# Side-chain changes in a minibinder against a RelE/ParE family toxin

The target was a type II toxin-antitoxin system RelE/ParE family toxin from Coriobacteriia.

Target sequence: MEEDSWQLKQIADFFYLLVDGDEASGKDVLQKRFKKDMGALSALYDLIERIDELGYELGTEFAFNTNRFDTIKGTKLSLIEIRRFGKTWRVLTYWSKKRKAFVMLDAFEAHKHKSMNDMLKQVEPLVTHAARLVEDGE

Starting binder sequence: SEEINSNLDAVERNAKEMANETDEEKMERIEKVLKRLAKHFKKKGKSVKKLKSYIDDFEENVKEEGLDLELFQEWKAAALAVVQ

Predicted starting complex, target first:
């Protein structure tokens, strides 16, 4: 689409954020979603930094085996879960195994949104943009 | 919309399959990664304190899922000793 302003912002070795390049605020979706829970956002960044330190292979195994990462079978989506003080945040990501890239699309606090299915519906339009940018963006 | 519905169904099925994992299967996964973490930190010459901070994430998971914490403590001690 000619109005497609979506871009990838690399925030770590293997992590990107899908951002709307035309937004005047320059704020990314993580800042918007986590604004009332900066402790959870800090925990997300700490996990990302730990994965950078371990490297792609060991870092992803660490995240999956500490129940911080999961995959959605039959899709290229993955889920990052941040659990703190009885609350759970979920970050829906597009995972390109070919590019060793996790593209964070949106984030939701569990129990404040309808269901996982509703979360997937909200990110579905973003998946197309993320896939194009990651796989075609050489 | 048909592809959207398929993706939504897959998410729900995946969550149910993870809930069916046995405690023994979970502990095996944790042990393998813990050993690799210890090797990584030893090879990189990183501090025991830093390795312990990564192990704390595993310990929280073991506690939250009601897994064998005593066995995990034995693995933790062995992993820390590798780096010292």
């Amino acid at each position: 689409m000619e109005e497609d302003s979506w871009q990838l912002k690399q925030i770590a070795d293997f992590f990107y954020l899908l951002v709307d390049g035309d937004e005047a605020s320059g704020k990314d979706v993580l800042q918007k979603r986590f604004k009332k829970d900066m402790g959870a956002l800090s925990a997300l960044y700490d996990l990302i930094e730990r994965i950078d330190e371990l490297g792609y292979e060991l870092g992803t195994e660490f995240a999956f085996n500490t129940n911080r990462f999961d995959t959605i079978k039959g899709t290229k989506l993955s889920l990052i879960e941040i659990r703190r003080f009885g609350k759970t945040w979920r970050v829906l990501t597009y995972w390109s195994k070919k590019r060793k890239a996790f593209v964070m699309l949106d984030a939701f606090e569990a129990h404040k949104h309808k269901s996982m299915n509703d979360m997937l519906k909200q990110v579905e339009p973003l998946v197309t943009h993320a896939a194009r940018l990651v796989e075609d963006g050489e | 919309s048909e592809e959207i519905n398929s993706n939504l169904d897959a998410v729900e099925r995946n969550a149910k399959e993870m809930a069916n994992e046995t405690d023994e299967e979970k502990m095996e996964r944790i042990e393998k990664v813990l050993k690799r973490l210890a090797k990584h930190f030893k090879k990189k010459g990183k501090s025991v304190k830093k390795l312990k901070s990564y192990i704390d994430d595993f310990e929280e998971n073991v506690k939250e899922e009601g897994l064998d914490l005593e066995l995990f403590q034995e693995w933790k001690a062995a992993a820390l000793a590798v780096v010292q």

Nothing here was measured: every structure and every outcome is a computed prediction.

1. The first candidate carried the binder mutations R29P, L37F and F41L, and was predicted to bind far worse than the starting design. All three lay in helix 3, where R29 had hydrogen-bonded to target N65, L37 had rested on target L54 and L58, and F41 had also met target L54. No reliable complex emerged. Proline may have disturbed the helix, or the exchanged hydrophobic side chains may have fitted poorly.

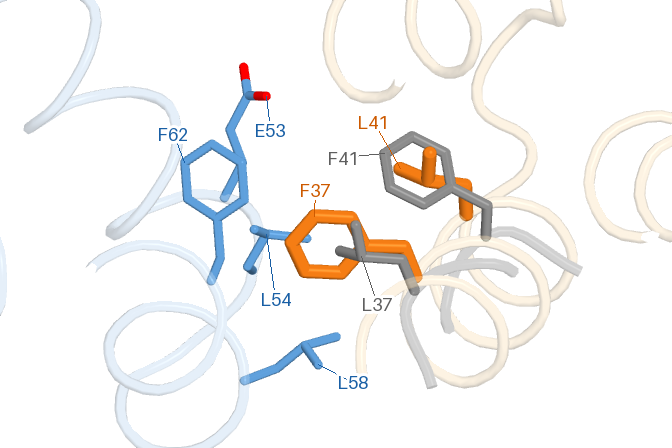
L37F and F41L are shown beside target E53, L54, L58 and F62, with old side chains gray, new ones orange and target residues blue. In every panel, a dashed line is a polar contact in that particular model; the text follows the consensus of the predictions, so the two can differ.

2. With H40M, F58D and E65D, predicted binding was greatly reduced. Binder H40 had hydrogen-bonded to the backbone of target E53 and lain against target L54 and L58. In helix 4, F58 had covered target F62, N65 and T66, and E65 had hydrogen-bonded to target N67. The candidate could not be placed with confidence. A carboxylate beside target F62 could be costly, but its effect was not isolated.

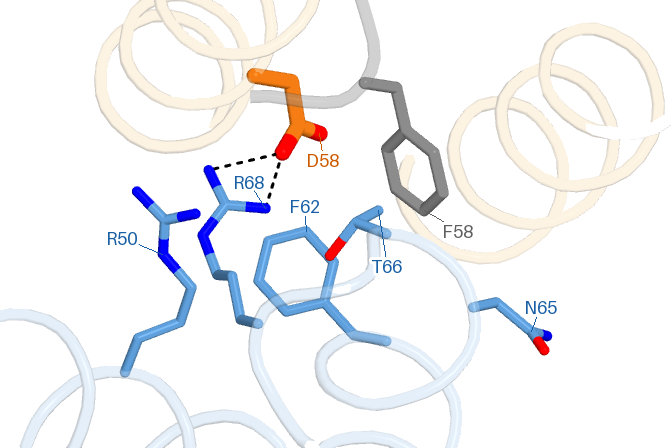
F58D is shown with target R50, F62, N65, T66 and R68.

3. The combination L8H, F41Y and E64L scored below the starting design. Binder loop residue L8 had touched target N117 and L120, whereas histidine found no lasting partner. Y41 kept the contact with target L54, and binder position 64 had no regular contact before or after. The binder shifted, and its I4, N7 and V11 also lost contacts, suggesting that the damage lay near its N-terminus.

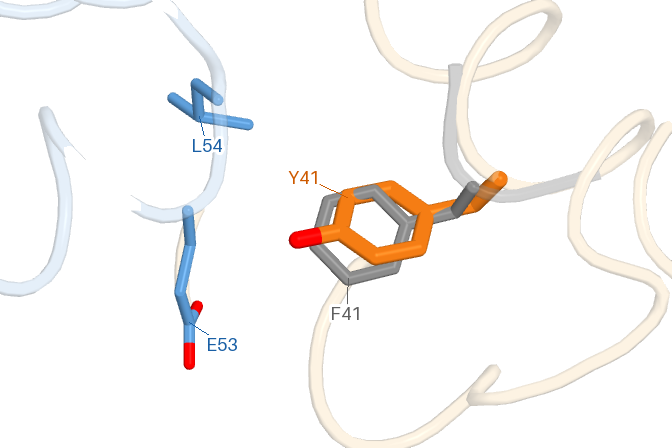
F41Y is shown with target E53 and L54.

4. The single mutation Y54K made the modelled interaction weaker. This helix 4 tyrosine had lain among target R50, E53, L54 and F62, donating a hydrogen bond to E53. Lysine reached the same residues and formed a salt bridge with target E53, but brought its positive charge close to target R50, while binder K46 lost its own bridge to that glutamate. A neutral aromatic ring probably suited this mixture of charged and hydrophobic neighbours better.

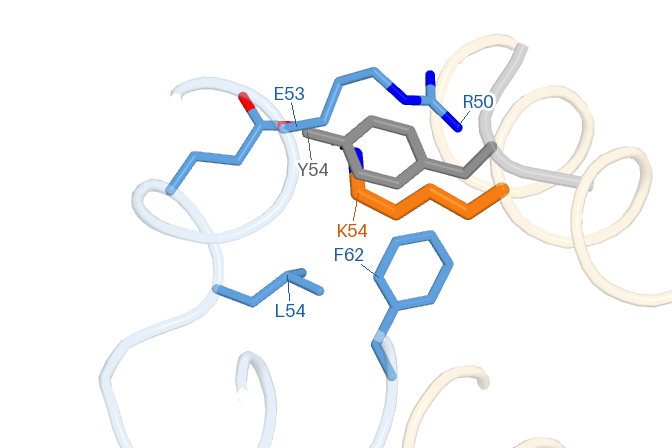
Y54K is shown among target R50, E53, L54 and F62.

5. Together, I4R, K50A and F58A left predicted binding about unchanged. Binder position 4 lost its contact with target E124, position 50 lost its salt bridge to target E53, and A58 only grazed target T66. The binder moved, bringing its V33 against target F62, which may have compensated for the missing ring. None of the three original side chains seemed indispensable, but the starting design was retained.

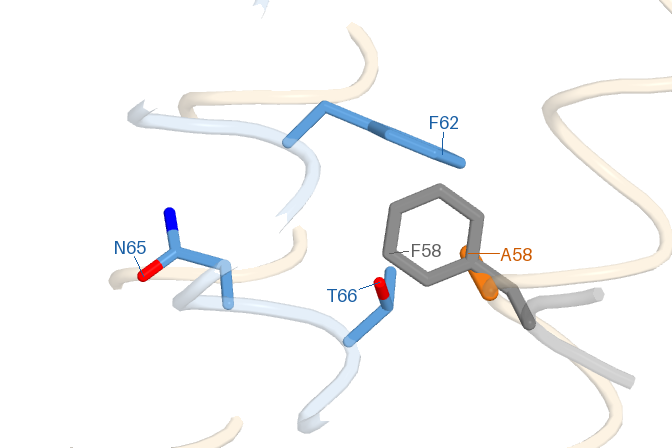
F58A is shown beside target F62, N65 and T66.

6. After N7E, S53D and D57E, the modelled interface deteriorated. Binder E7 left target T75 and only brushed target M116 and L120, and position 53 lost its backbone hydrogen bond to target R50. The longer acid at binder position 57 preserved the salt bridges to target R50 and R68 but no longer lay against target T66. Since the charge pairing survived, the losses around it were the likelier cause.

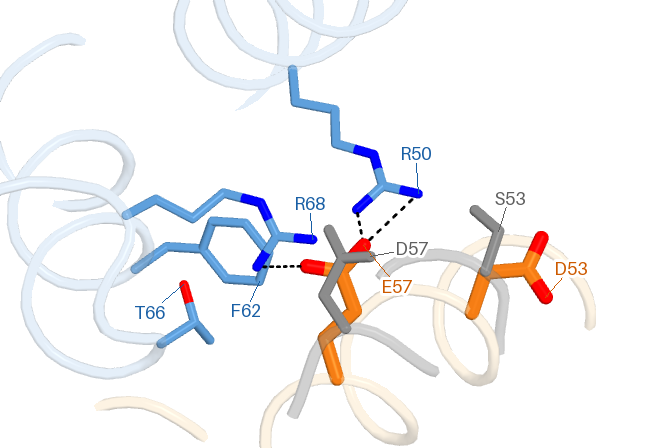
D57E and S53D are shown with target R50, F62, T66 and R68.

7. A candidate with R36M, L37F and E65D scored far below the starting design and had no dependable bound structure. Methionine could not replace the salt bridge from binder R36 to target E61, and phenylalanine may have been too bulky against target L54 and L58. The shorter aspartate may have fallen short of target N67. L37F and E65D had each appeared in an earlier large loss, though never alone.

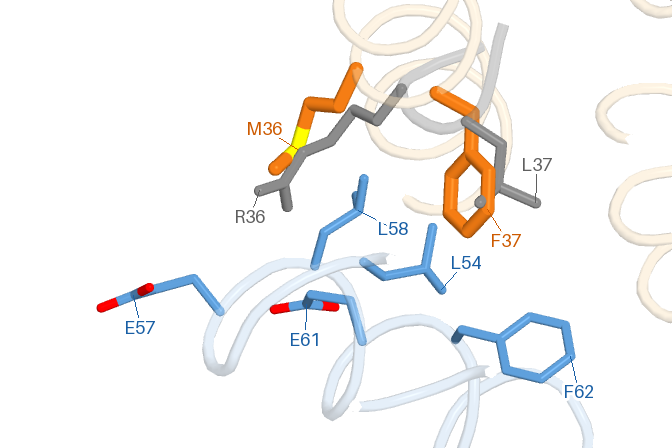
L37F and R36M are shown with target L54, E57, L58, E61 and F62.

8. The mutations I4K, V33R and S53Q made the modelled interaction much weaker, leaving the binder's position uncertain. Binder I4 had touched target E124, S53 had bonded through its backbone to target R50, and V33 had sat against target E61 and N65. Arginine could in principle pair with that glutamate, but may have been too long for the space. Without a trustworthy structure, this remained a guess.

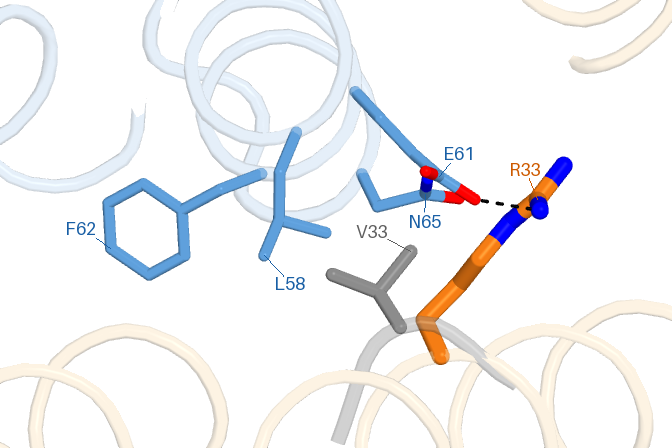
V33R is shown with target L58, E61, F62 and N65.

9. With S1N, M18Q and K49E, the binder was predicted to bind far better. In helix 2, M18 had touched target D70; glutamine instead lay on target F64 and hydrogen-bonded to its backbone. The binder settled differently: its I4, N7 and L8 left target E124, T75 and L120, while its D9 gained target Y56 and W95. Neither binder position 1 nor 49 made a lasting contact, so Q18 was the most direct explanation, although the charge reversal at 49 could have contributed. This candidate became the best design so far, and all three mutations were carried forward.

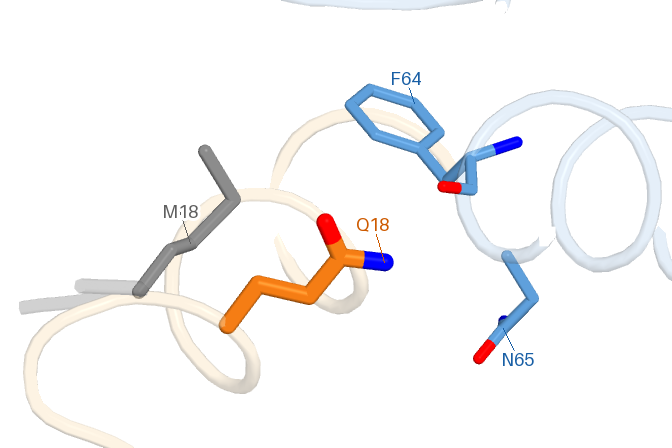
M18Q is shown with target F64 and N65, with the old binder laid onto the new pose.

10. On its own, Q18D sharply reduced predicted binding relative to that design. Aspartate lost both the hydrogen bond and the packing at target F64, and in the shifted complex binder D9 left target Y56 and W95. Glutamine probably fitted because it combined reach with a hydrogen-bond donor. Aspartate is shorter and lacks the donor, while the original methionine had offered only the length.

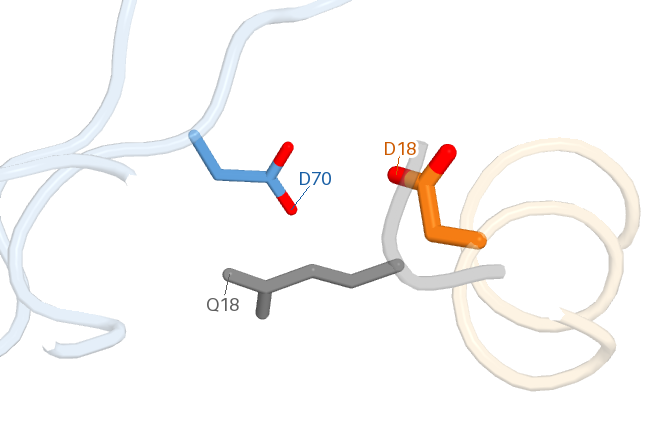
Q18D is shown with target D70, with the old binder superimposed on the new pose.

11. The set V11Y, R29Q and H40L scored below the best design so far. Binder V11 had nestled among target F64, W95 and F102; tyrosine lay against target L79 and M116 instead, and binder Q18 switched its hydrogen bond from target F64 to D70. Q29 scarcely reached target N65, and L40 kept its hydrophobic contacts but lost the bond to the target E53 backbone. The aromatic cluster may have lacked room for tyrosine, though the lost hydrogen bonds could also explain the result.

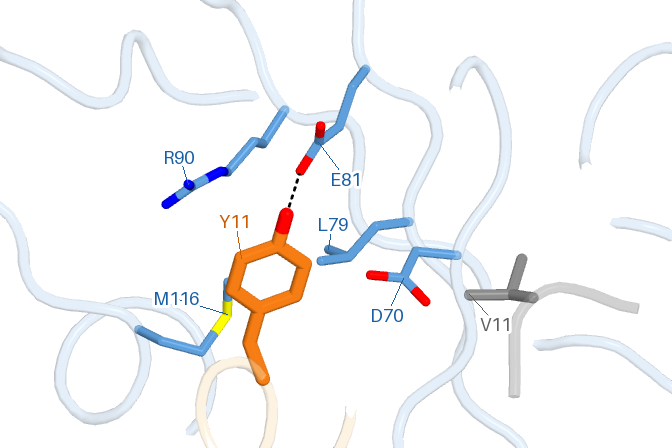
V11Y is shown with target D70, L79, E81, R90 and M116, with the old binder laid onto the new pose.

12. Predicted binding was essentially unchanged by V33H alone. In helix 3, valine had touched target E61, whereas histidine hydrogen-bonded to it and also reached target L58, F62 and N65. Meanwhile, binder H40 lost its bond to the target E53 backbone, so gains and losses may have cancelled. The mutation was not adopted from this candidate.

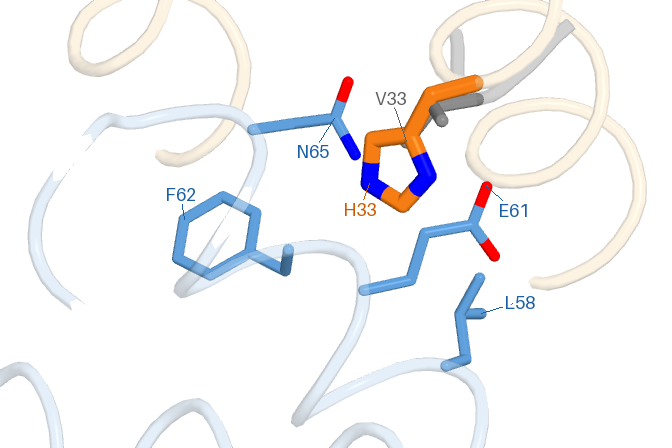
V33H is shown among target L58, E61, F62 and N65.

13. With D9I, A10K and H40L, the modelled interface deteriorated severely. Binder D9 had hydrogen-bonded to target Y56, touched target W95 and K97, and paired with target K100, while A10 had fitted against target E57 and T60. In the rearranged complex, I9 merely skimmed target I72, K10 had no stable partner, and binder V11 left target W95 and F102. L40 again lacked the backbone hydrogen bond. Removing an acid near target lysines and enlarging a closely fitted alanine plausibly dislodged this segment.

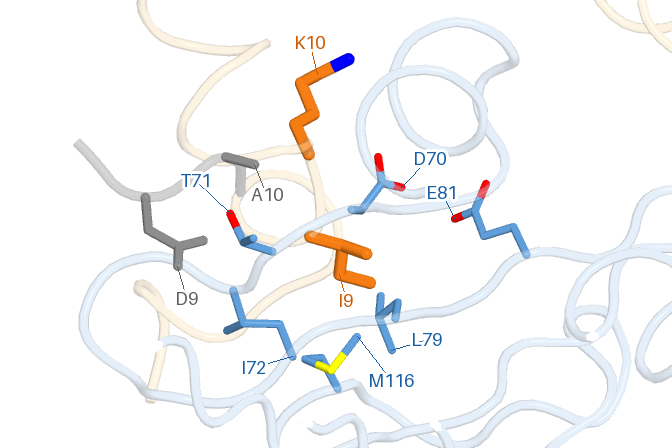
D9I and A10K are shown with target D70, T71, I72, L79, E81 and M116, with the old binder overlaid on the new pose.

14. A candidate bearing N1E, F58V and A77E scored about level with the best design so far and was set aside. Binder positions 1 and 77 made no persistent contact. V58 kept target F62 but gave up target N65 and T66, and binder V33 and N61 moved in against that asparagine. Binder D9 lost target Y56 and W95. As with alanine, neighbours seemed able to make up for a smaller nonpolar residue at binder position 58.

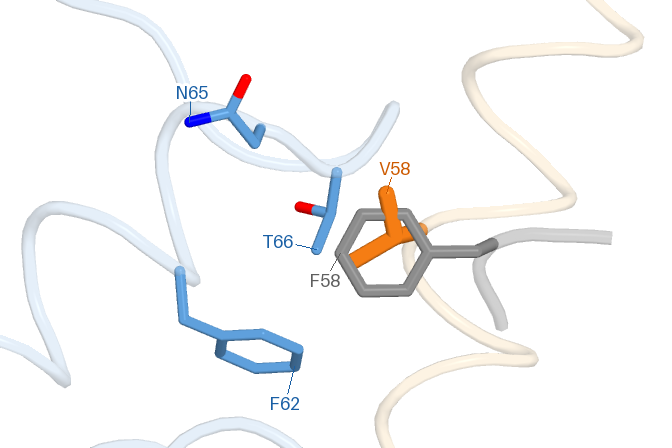
F58V is shown beside target F62, N65 and T66.

15. Combining Q18V, F41L and F58S gave a candidate predicted to bind far worse, with no convincing placement on the target. Valine could not reproduce the hydrogen bond from binder Q18 to target F64, and serine offered little hydrophobic surface to target F62. Binder F41 had been only in glancing contact with target L54. Given the result for Q18D, losing the glutamine was a reasonable suspect.

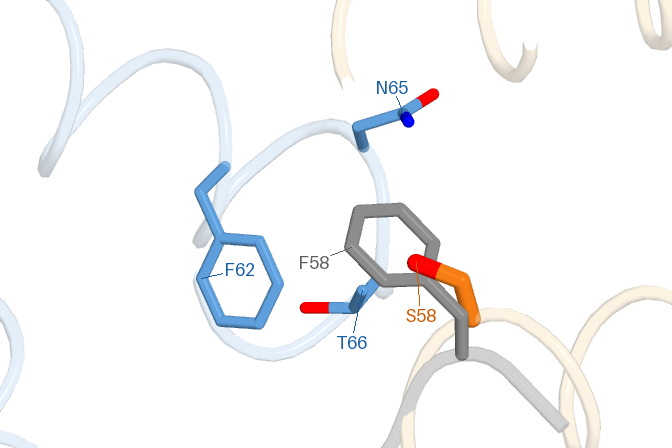
F58S is shown with target F62, N65 and T66.

16. When V33H, D57E and F58V were introduced together, predicted binding improved. Binder H33 hydrogen-bonded to target E61 and lay against target F62 and N65, while V58 retained target F62. Binder E57 kept the salt bridges to target R50 and R68, despite approaching the like-charged target D46. As the binder shifted, its F41 closed onto target L54, although its D9 left target Y56 and W95. Neither V33H nor the set containing F58V had helped earlier, so the larger and smaller residues may have complemented each other; the share due to D57E was unknown. All three were carried forward.

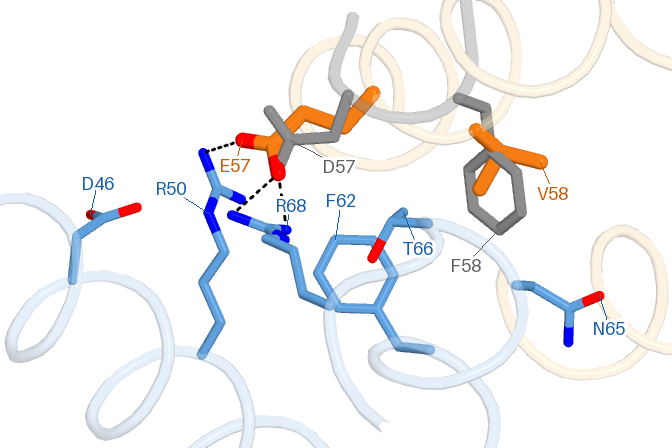
D57E and F58V are shown with target D46, R50, F62, N65, T66 and R68.

17. The mutations R29N, K50M and Y54E left the modelled interaction far weaker than in the best design so far. Binder N29 hardly reached target N65, and M50 lost the salt bridge to target E53. Binder E54 paired with target R50 but surrendered the tyrosine's contacts with target E53, L54 and F62. The binder moved, and its L37, K46 and S53 lost contacts too. As with lysine, a salt bridge at position 54 seemed a poor substitute for the ring.

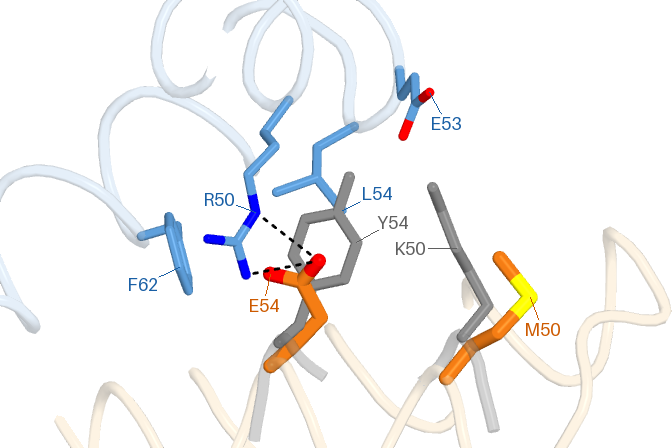
Y54E and K50M are shown with target R50, E53, L54 and F62.

18. The single mutation I4E scored above the best design so far and was kept. Neither isoleucine nor glutamate at this helix 1 position touched the target consistently, yet the binder shifted and its D9 regained target Y56 and W95. The residue's own contacts did not explain the gain. An indirect effect on the shape or charge of the N-terminal segment was possible.

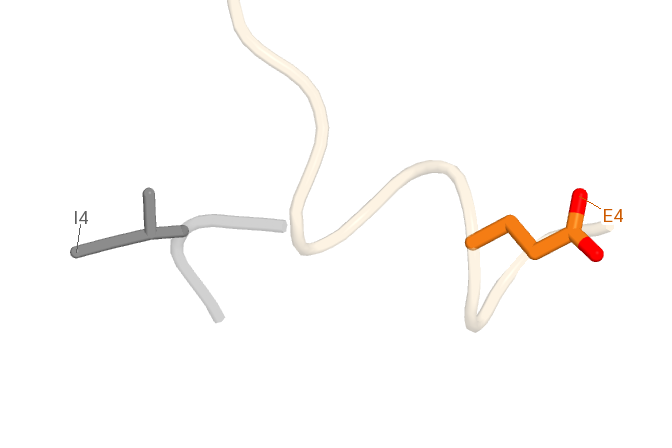
I4E is shown with the old binder laid onto the new pose and no target residue near enough to draw.

19. With I30L, L37Y and Y54S, predicted binding was greatly reduced. Binder L30 met target N65, and Y37 hydrogen-bonded to target N65 and the backbone of target F62. Binder S54 hydrogen-bonded to target R50 and still touched target F62. However, neither binder position 37 nor 54 now covered target L54, and binder H33 no longer lay against target F62. The added polar contacts apparently did not repay the lost hydrophobic packing.

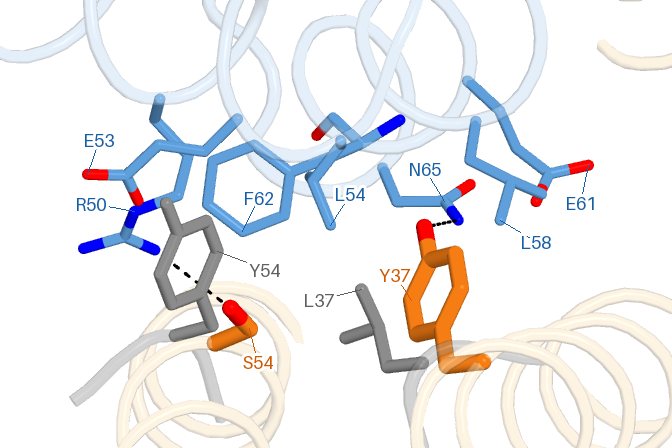
L37Y and Y54S are shown with target R50, E53, L54, L58, E61, F62 and N65.

The best design overall was candidate 18, carrying S1N, I4E, M18Q, V33H, K49E, D57E and F58V. It was predicted to bind far better than the starting design, and its interface was modelled with confidence.

Final binder sequence: NEEENSNLDAVERNAKEQANETDEEKMERIEKHLKRLAKHFKKKGKSVEKLKSYIDEVEENVKEEGLDLELFQEWKAAALAVVQ

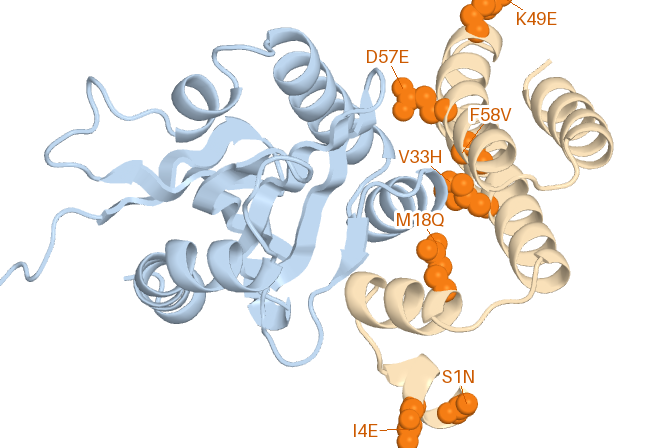
The whole final complex is shown with the target pale blue, the binder pale orange and the side chains that differ from the start as orange spheres.

Against this target, the predictions favored hydrophobic cover for target L54, L58 and F62. The binder supplied it with leucine at 37, phenylalanine at 41, tyrosine at 54 and a nonpolar residue at 58, where valine served well alongside H33 and E57. Polar partners surrounded this core: binder H33 and R36 for target E61, binder R29 for target N65, binder H40 and K46 for target E53, and an acid at binder position 57 for target R50 and R68.

The predictions also favored engaging a second patch, around target Y56, F64, W95 and F102. Glutamine at binder position 18 had the clearest support. The best design also presented compact A10 and V11, with the acids D9 and E12 facing target K100 and K97, although some D9 contacts could be lost without a net penalty. Glutamate at binder position 4 helped without a direct contact.

The changes most clearly disfavored were aspartate at binder position 18 and lysine at 54, each tested alone. Combined mutations also argued, less directly, against other non-aromatic residues at 54, bulky ones at 10, 11 or 37, small polar ones at 58, proline or arginine at 29 or 33 respectively, and replacing H40.